The starting design is a 68-residue, three-helix minibinder that sits with its second and third helices against an archaeal HTH iclR-type domain-containing protein. Every structure and binding outcome described here comes from computational prediction, not measurement.

Target: MNLSPVKRLILETMWLMSKPAKAKEIAEETGLGFPSVMMHIIGLTRMGYVQTPERGYYSITEKGKRALGFPQINGKTAEKLLAYVPMDKAFHFYADVGKPLSVYATSLQDFCEKILKVDLASIEFHANRGDFENWFNGLGDIELARKVFLLKGKASGEELRRILYETVKNRCAELAALRLQ

Starting design: SSKSSEEESRKIIRKAVRIYARKYGIKLSEKEIDLFVDDLADELKDIPPGSKRFIRFIVRFLATMASA

Computed backbone of the complex, before any changes:
Amino acid sequence: MNLSPVKRLILETMWLMSKPAKAKEIAEETGLGFPSVMMHIIGLTRMGYVQTPERGYYSITEKGKRALGFPQINGKTAEKLLAYVPMDKAFHFYADVGKPLSVYATSLQDFCEKILKVDLASIEFHANRGDFENWFNGLGDIELARKVFLLKGKASGEELRRILYETVKNRCAELAALRLQ
Amino acid sequence: SSKSSEEESRKIIRKAVRIYARKYGIKLSEKEIDLFVDDLADELKDIPPGSKRFIRFIVRFLATMASA
Repeated sequence: MNLSPVKRLILETMWLMSKPAKAKEIAEETGLGFPSVMMHIIGLTRMGYVQTPERGYYSITEKGKRALGFPQINGKTAEKLLAYVPMDKAFHFYADVGKPLSVYATSLQDFCEKILKVDLASIEFHANRGDFENWFNGLGDIELARKVFLLKGKASGEELRRILYETVKNRCAELAALRLQ
Repeated sequence: SSKSSEEESRKIIRKAVRIYARKYGIKLSEKEIDLFVDDLADELKDIPPGSKRFIRFIVRFLATMASA
């Protein structure tokens, strides 16, 4: 399946937004005119790459993610990605080289709780090293790792904390929904 | 806007979309028209329903789509 560059831009933008969005928001994020966005959303919906989870909102489907090159995830895989991991596979927060904080994340849900509270210096330390992406890859969530890689480059400070929190929180909700299918 | 005013706006938009989509050769299902109506109503919320400006917006929107 070949996506036109404009359709690919729209689909990638929706993927990065991580939640259902209005066509106007997608137009703002892509820099495209509203009529162009609506035409391409109709085409993407006809292809099965976009869905309307509620009136006036659009989101990427699992089929759309495959069109972007991500593997299909089923309920069994979603269950594994949400599972707790043993302590030696947990994410260990540091403030700096050799300065552990005795703060751990043993699951994606636990990560959401810890990222809200951990010292900002720790967040920036790990983000600059690629530690978050590496941990998500190690859990088997290549899609989440890629998204964090792309989004972290657009933020710093408390904005970076918020992006990490919201991205992983939305991913947990997405995986939970797949688990129930 | 009021619920009654919003419903009048949506009615006018739906009629205009059907007319001008056909005129410009844009093939739309009823489900797809409903998507346009919702998004156009939001864009036009501050413009008096049925005014020249209101209709011109819808006409330009569909003409732009036809050239896309």

The binder's Leu35, Phe36, Phe61 and Met65 cover a largely nonpolar patch made of target Phe34, Pro35, Met38, Met39, Ile42 and Tyr58. Around it, binder Glu32 and Asp38 form salt bridges with target Arg46 and Arg55, respectively, and binder Asp39 hydrogen-bonds to target Tyr58. Each step modifies the baseline, meaning the best binder so far.

We begin with aspartate in place of Thr64, in helix 3. The substitution is predicted to enhance affinity for the target. Both side chains rest on target Pro35, but binder Ile26 now reaches target Met39, and binder Ala68 meets target Ser36. The benefit may therefore come from a shift in how the binder sits. Asp64 joins the baseline.

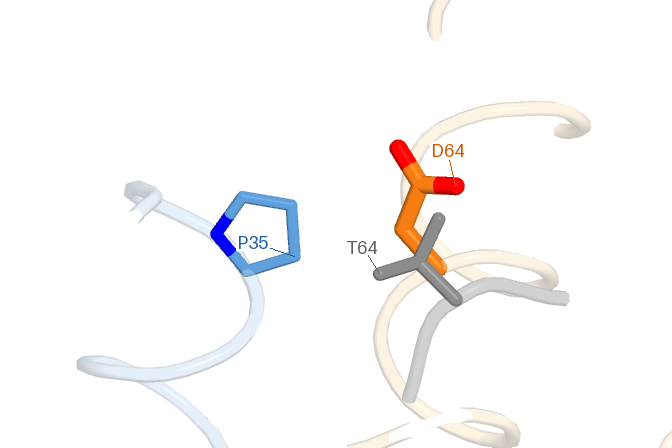
Aspartate (orange) in place of Thr64 (gray), with target Pro35 in blue. In every panel, a dashed line is a polar contact in that particular model; only those that persist from model to model count as bonds in the text.

Next come alanine in place of Glu32, in helix 2, and serine in place of the terminal Ala68. Against the baseline, the prediction is far worse, and no reliable binding arrangement emerges. Alanine cannot keep Glu32's salt bridge to target Arg46 and offers less to target Ile42. That is a plausible cause, although the replacement beside target Ser36 may contribute.

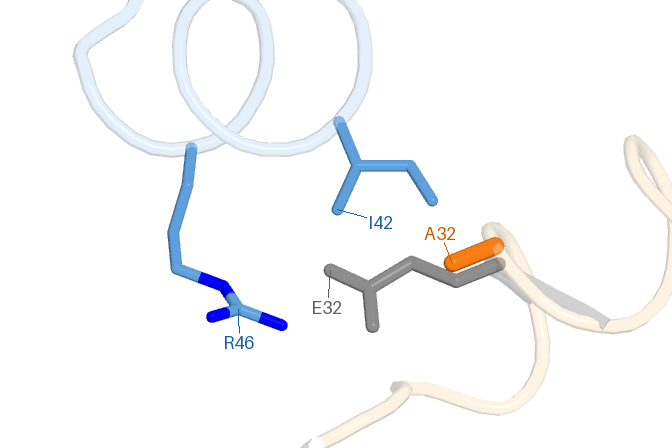
Alanine in place of Glu32, with target Ile42 and Arg46.

Now take aspartate in place of Glu43, in helix 2, with asparagine in place of Asp64. My reading of the prediction is a probable large loss of affinity. The binder's placement becomes uncertain. Glu43 forms a salt bridge with target Lys24 that a shorter acid may struggle to make, but the charge beside target Pro35 also disappears, and the effects cannot be separated.

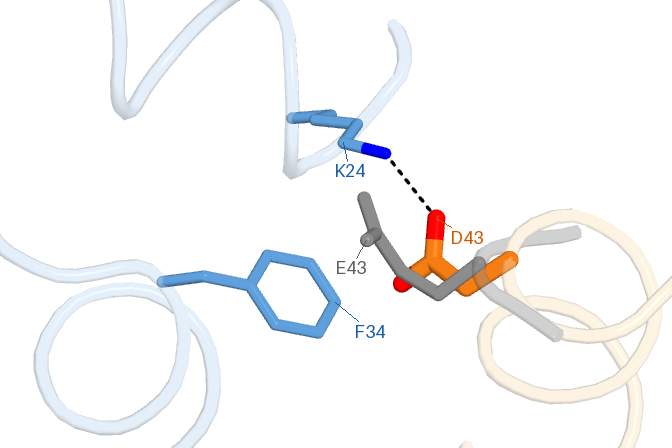
Aspartate in place of Glu43, with target Lys24 and Phe34.

This step pairs phenylalanine in place of Asp39, in helix 2, with glutamine in place of Ala68. For this variant, predicted binding deteriorates sharply, leaving no trustworthy model of the complex. Asp39 lies against target Phe34 and Ala68 against target Ser36, so either larger side chain could be hard to accommodate.

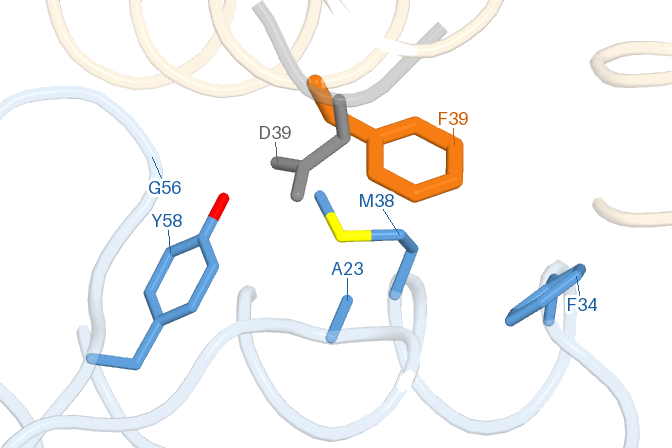
Phenylalanine in place of Asp39, with target Ala23, Phe34, Met38 and Tyr58.

Consider phenylalanine in place of Asp39 alone. The thing to know is that it greatly weakens the modelled interaction. Again the binder finds no convincing position, so this replacement is damaging even without Gln68. A ring beside target Phe34 looks appealing, yet the site seems to prefer a small polar group.

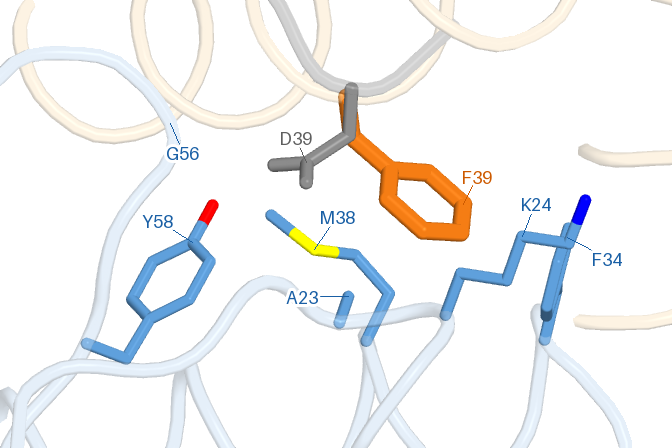
Phenylalanine in place of Asp39, with target Lys24, Phe34, Met38 and Tyr58.

In helix 3, we try tryptophan in place of Phe61. The substitution is predicted to reduce affinity severely. Phe61 nestles against target Phe34, Pro35 and Met38, whereas the tryptophan variant cannot be placed with confidence. The larger double ring probably does not fit that space.

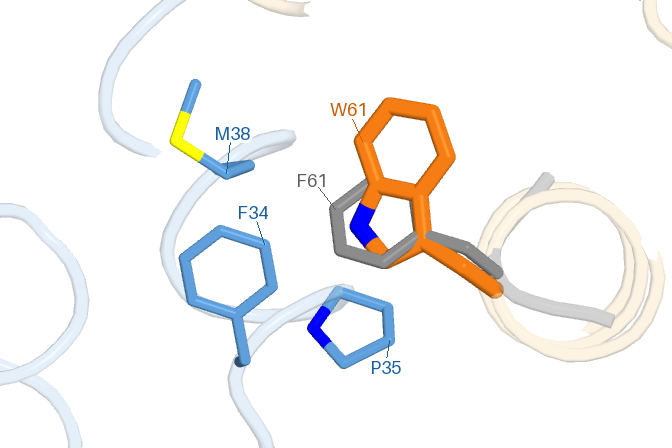
Tryptophan in place of Phe61, with target Phe34, Pro35 and Met38.

Lysine in place of Asp64 reverses a charge. Variant and baseline come out about equivalent in computed binding. Lysine still leans on target Pro35, while binder Leu28 picks up target Ile42 and binder Leu35 leaves target Tyr58. A negative charge thus seems unnecessary at position 64, though the baseline keeps aspartate.

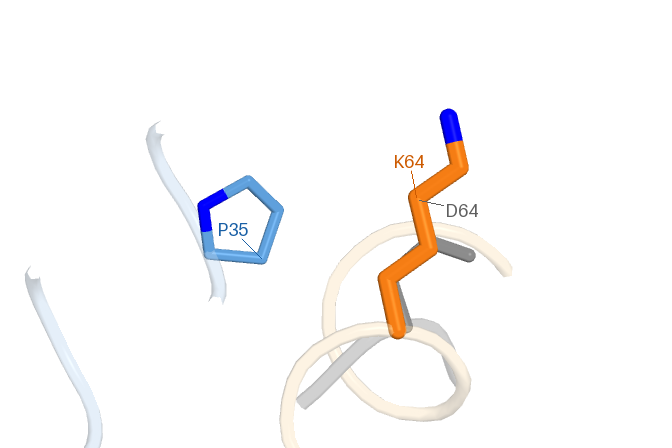
Lysine in place of Asp64, with target Pro35.

What about alanine in place of Asp42, in helix 2? I read the prediction as a probable loss of affinity. Neither residue touches the target consistently, so the contacts do not explain this. Attraction between the acid and nearby target Lys22 is one possibility. Asp42 stays.

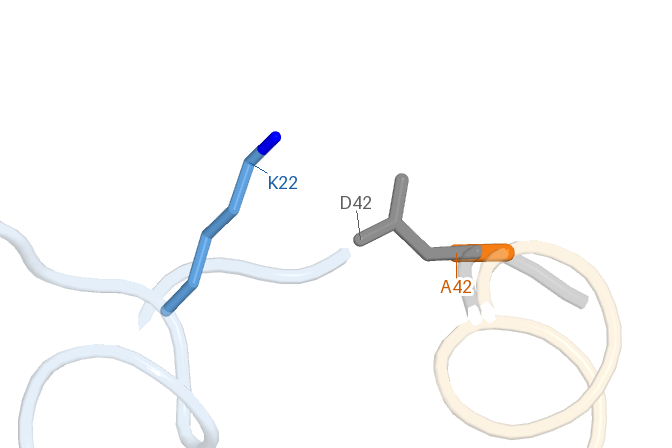
Alanine in place of Asp42, with target Lys22.

The next step combines methionine in place of Leu35, in helix 2, with aspartate in place of Val59, in helix 3. For this variant, binding is expected to improve. Leu35 touches target Thr52 and Tyr58; the flexible methionine keeps Tyr58 and trades Thr52 for the more hydrophobic Ile42. Position 59 makes no lasting target contact either way. Among like charges, binder Arg14 moves away from target Arg55 while binder Lys45 approaches target Lys22. Neither replacement can be credited alone, and both enter the baseline.

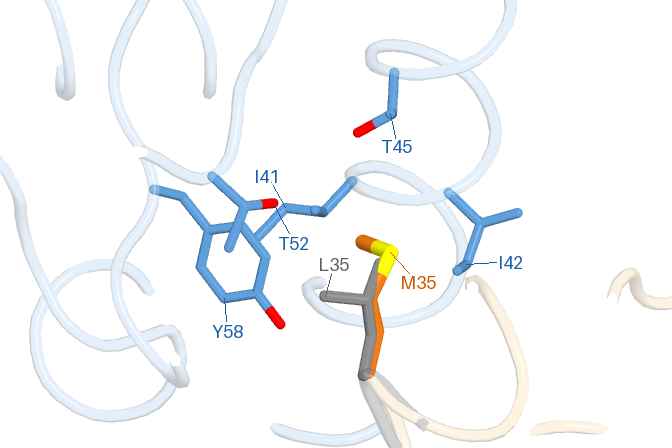
Methionine in place of Leu35, with target Ile42, Thr52 and Tyr58.

One residue along, we put leucine in place of Phe36. The point to remember is that it strengthens the predicted interaction. Leucine covers the same target residues, Met38 and Ile42, so the smaller nonpolar side chain may simply fit them better. Binder Met35 loses target Ile42, but binder Lys45 withdraws from target Lys22, perhaps easing repulsion. Leu36 is carried forward.

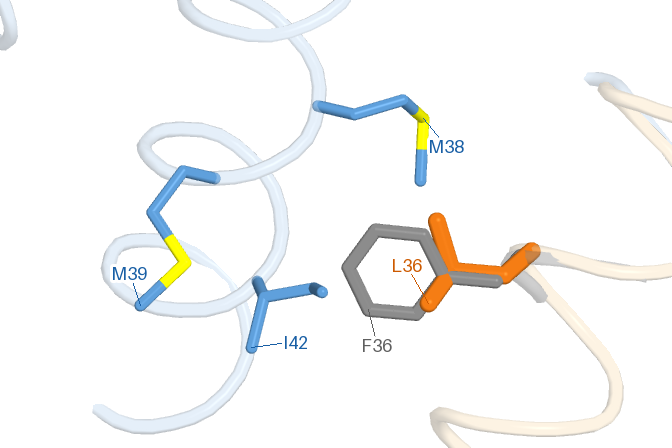
Leucine in place of Phe36, with target Met38, Met39 and Ile42.

On this baseline, we revisit phenylalanine in place of Asp39. The substitution reduces computed affinity. Aspartate touches target Met38 and hydrogen-bonds to target Tyr58; the ring contacts target Ala23, Phe34 and Met38 but cannot make that bond. Binder Asp42 also loses the salt bridge it now has with target Lys22. Nonpolar contact apparently fails to repay these polar losses.

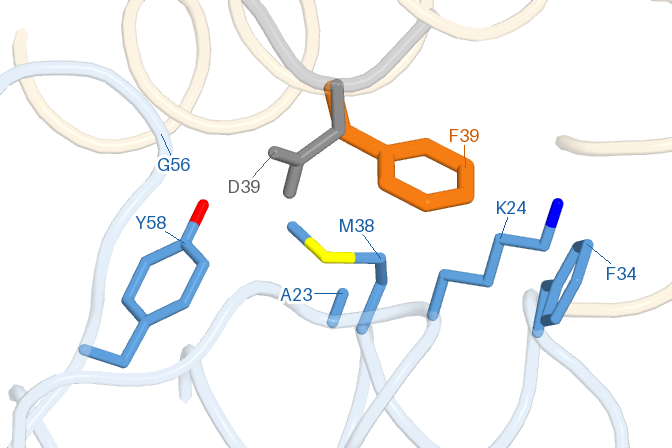
Phenylalanine in place of Asp39, among target Ala23, Lys24, Phe34, Met38 and Tyr58.

Now aspartate in place of Glu32 accompanies phenylalanine in place of Asp39. Compared with the baseline, predicted binding is far worse. The hydrogen bond to target Tyr58 is again missing, and new contacts, including a salt bridge from binder Glu6 to target Arg55, do not compensate. Since Phe39 alone costs less, the shorter acid probably adds to the damage. Its contacts do not show why: Asp32 retains both target Ile42 and the bridge to target Arg46.

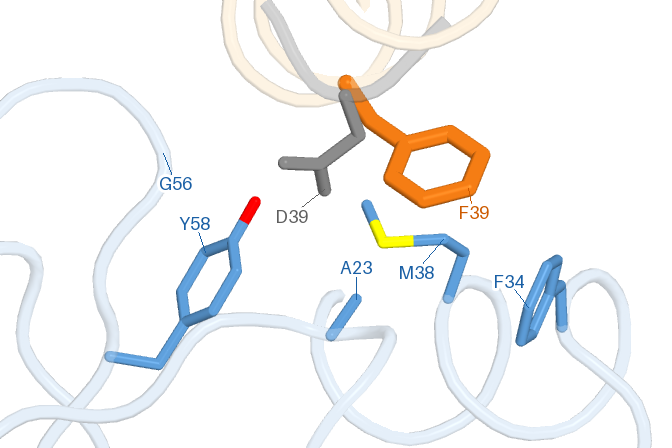
Phenylalanine in place of Asp39, near target Ala23, Phe34, Met38, Gly56 and Tyr58.

Turn to methionine in place of Leu62, in helix 3. My reading is that predicted affinity probably does not really change. Neither side chain engages the target steadily, and binder Met35 regains target Ile42 without evident benefit. The baseline keeps leucine.

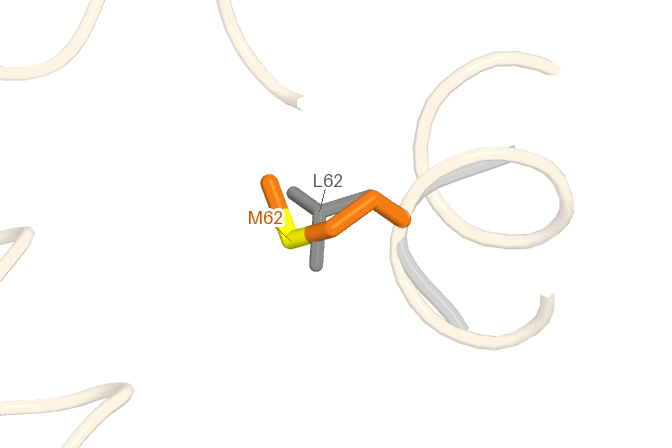
Methionine in place of Leu62, with no target residue close enough to draw.

Next are arginine in place of Lys31, in helix 2, and glutamine in place of Ala68. For this variant, modelled binding persists about unchanged. Lys31 only grazes target Thr45, whereas arginine hydrogen-bonds to target Thr52. Glutamine keeps alanine's contact with target Ser36 but loses target Met39. These effects may cancel or may each be small, and neither replacement is kept.

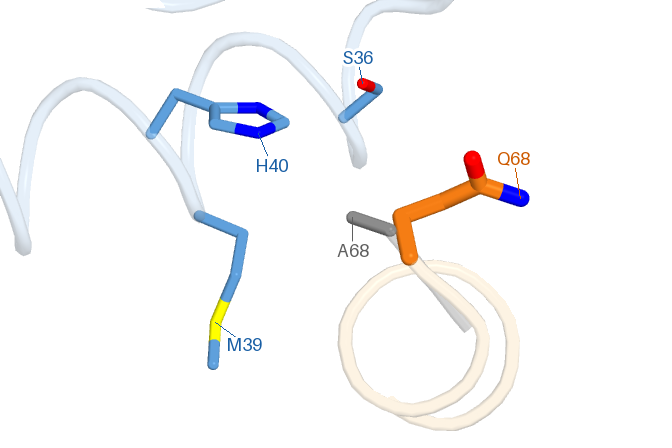
Glutamine in place of Ala68, with target Ser36, Met39 and His40.

Take tyrosine in place of Leu36 together with isoleucine in place of Phe61. What matters is that the pair greatly weakens the computed interaction, with no dependable bound structure. Both original residues touch target Met38 within the nonpolar patch. Tyrosine adds bulk and a hydroxyl there, isoleucine removes a flat ring, and either could spoil the fit.

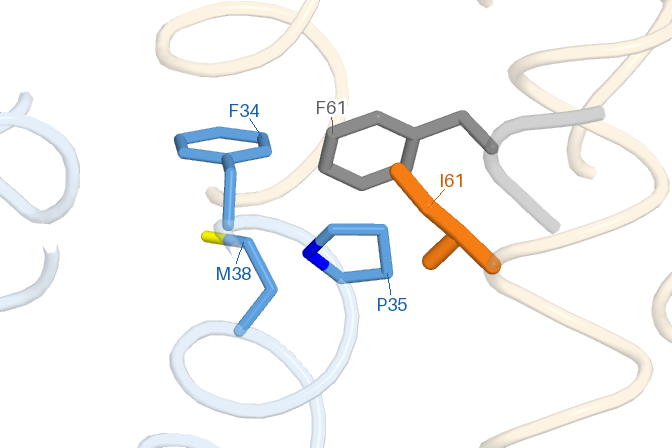
Isoleucine in place of Phe61, with target Phe34, Pro35 and Met38.

In helix 1, we try glutamate in place of Ile12. The substitution is predicted to be roughly neutral for affinity. Neither residue holds a contact with the target, which may be why such a large chemical change matters so little. Ile12 remains.

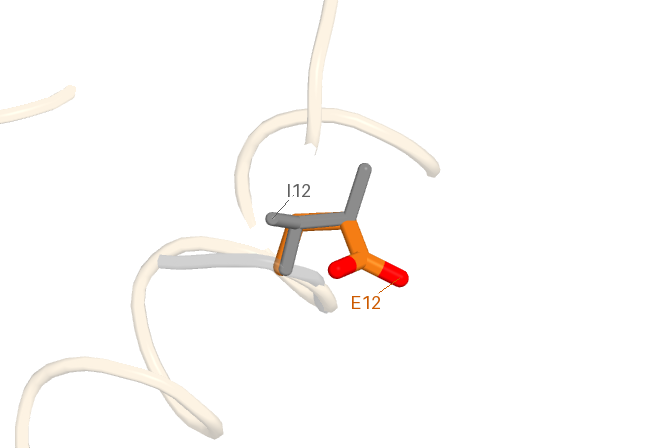
Glutamate in place of Ile12, with no target residue near enough to show.

Now consider lysine in place of Glu43 with histidine in place of Phe61. Relative to the baseline, expected binding is far worse. Lysine keeps target Phe34 but forfeits the salt bridge to target Lys24, whose charge it shares. The smaller, more polar histidine holds target Phe34 and Pro35 but loses Met38, and binder Ile26 leaves target Met39. Either replacement, or both, could be responsible.

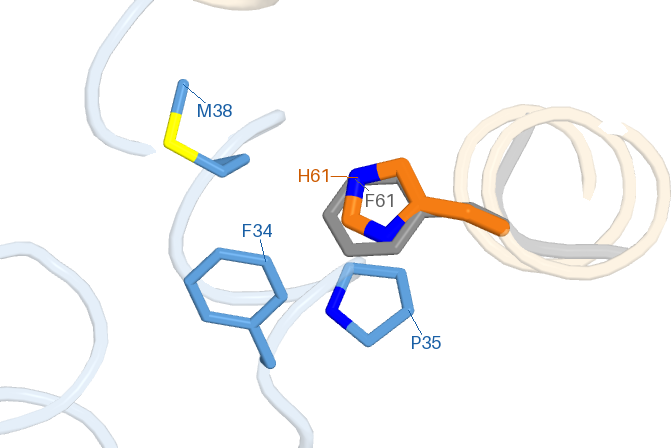
Histidine in place of Phe61, with target Phe34 and Pro35.

The best design overall carries Met35, Leu36, Asp59 and Asp64. It is predicted to bind far better than the starting design, and its interface is modelled with confidence.

Final design: SSKSSEEESRKIIRKAVRIYARKYGIKLSEKEIDMLVDDLADELKDIPPGSKRFIRFIDRFLADMASA

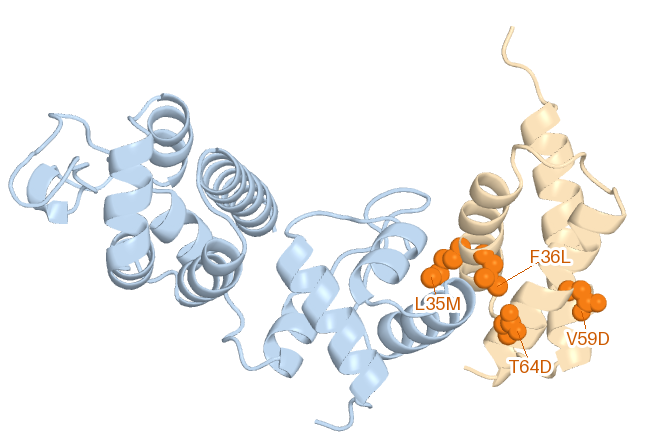
The final complex, with the target pale blue, the binder pale orange and the side chains that differ from the start as orange spheres.

For this target, the predictions favor a nonpolar center of carefully matched size. The binder does best with phenylalanine at 61 against target Phe34, Pro35 and Met38, and leucine at 36 against target Met38 and Ile42, while its Ile26 and Met65 cover target Met39. Binder Met35, on target Tyr58, is favored in company with Asp59. Binder position 64, on target Pro35, accepts either aspartate or lysine.

Around that center, the predictions favor acids: binder Glu32, Asp38, Asp42 and Glu43 pair with target Arg46, Arg55, Lys22 and Lys24, respectively, and binder Asp39 hydrogen-bonds to target Tyr58. They disfavor a binder with phenylalanine at 39, tryptophan at 61 or alanine at 42. Less directly, the paired replacements warn against shortening or removing the glutamates at 32 and 43, or giving up the phenyl ring at 61.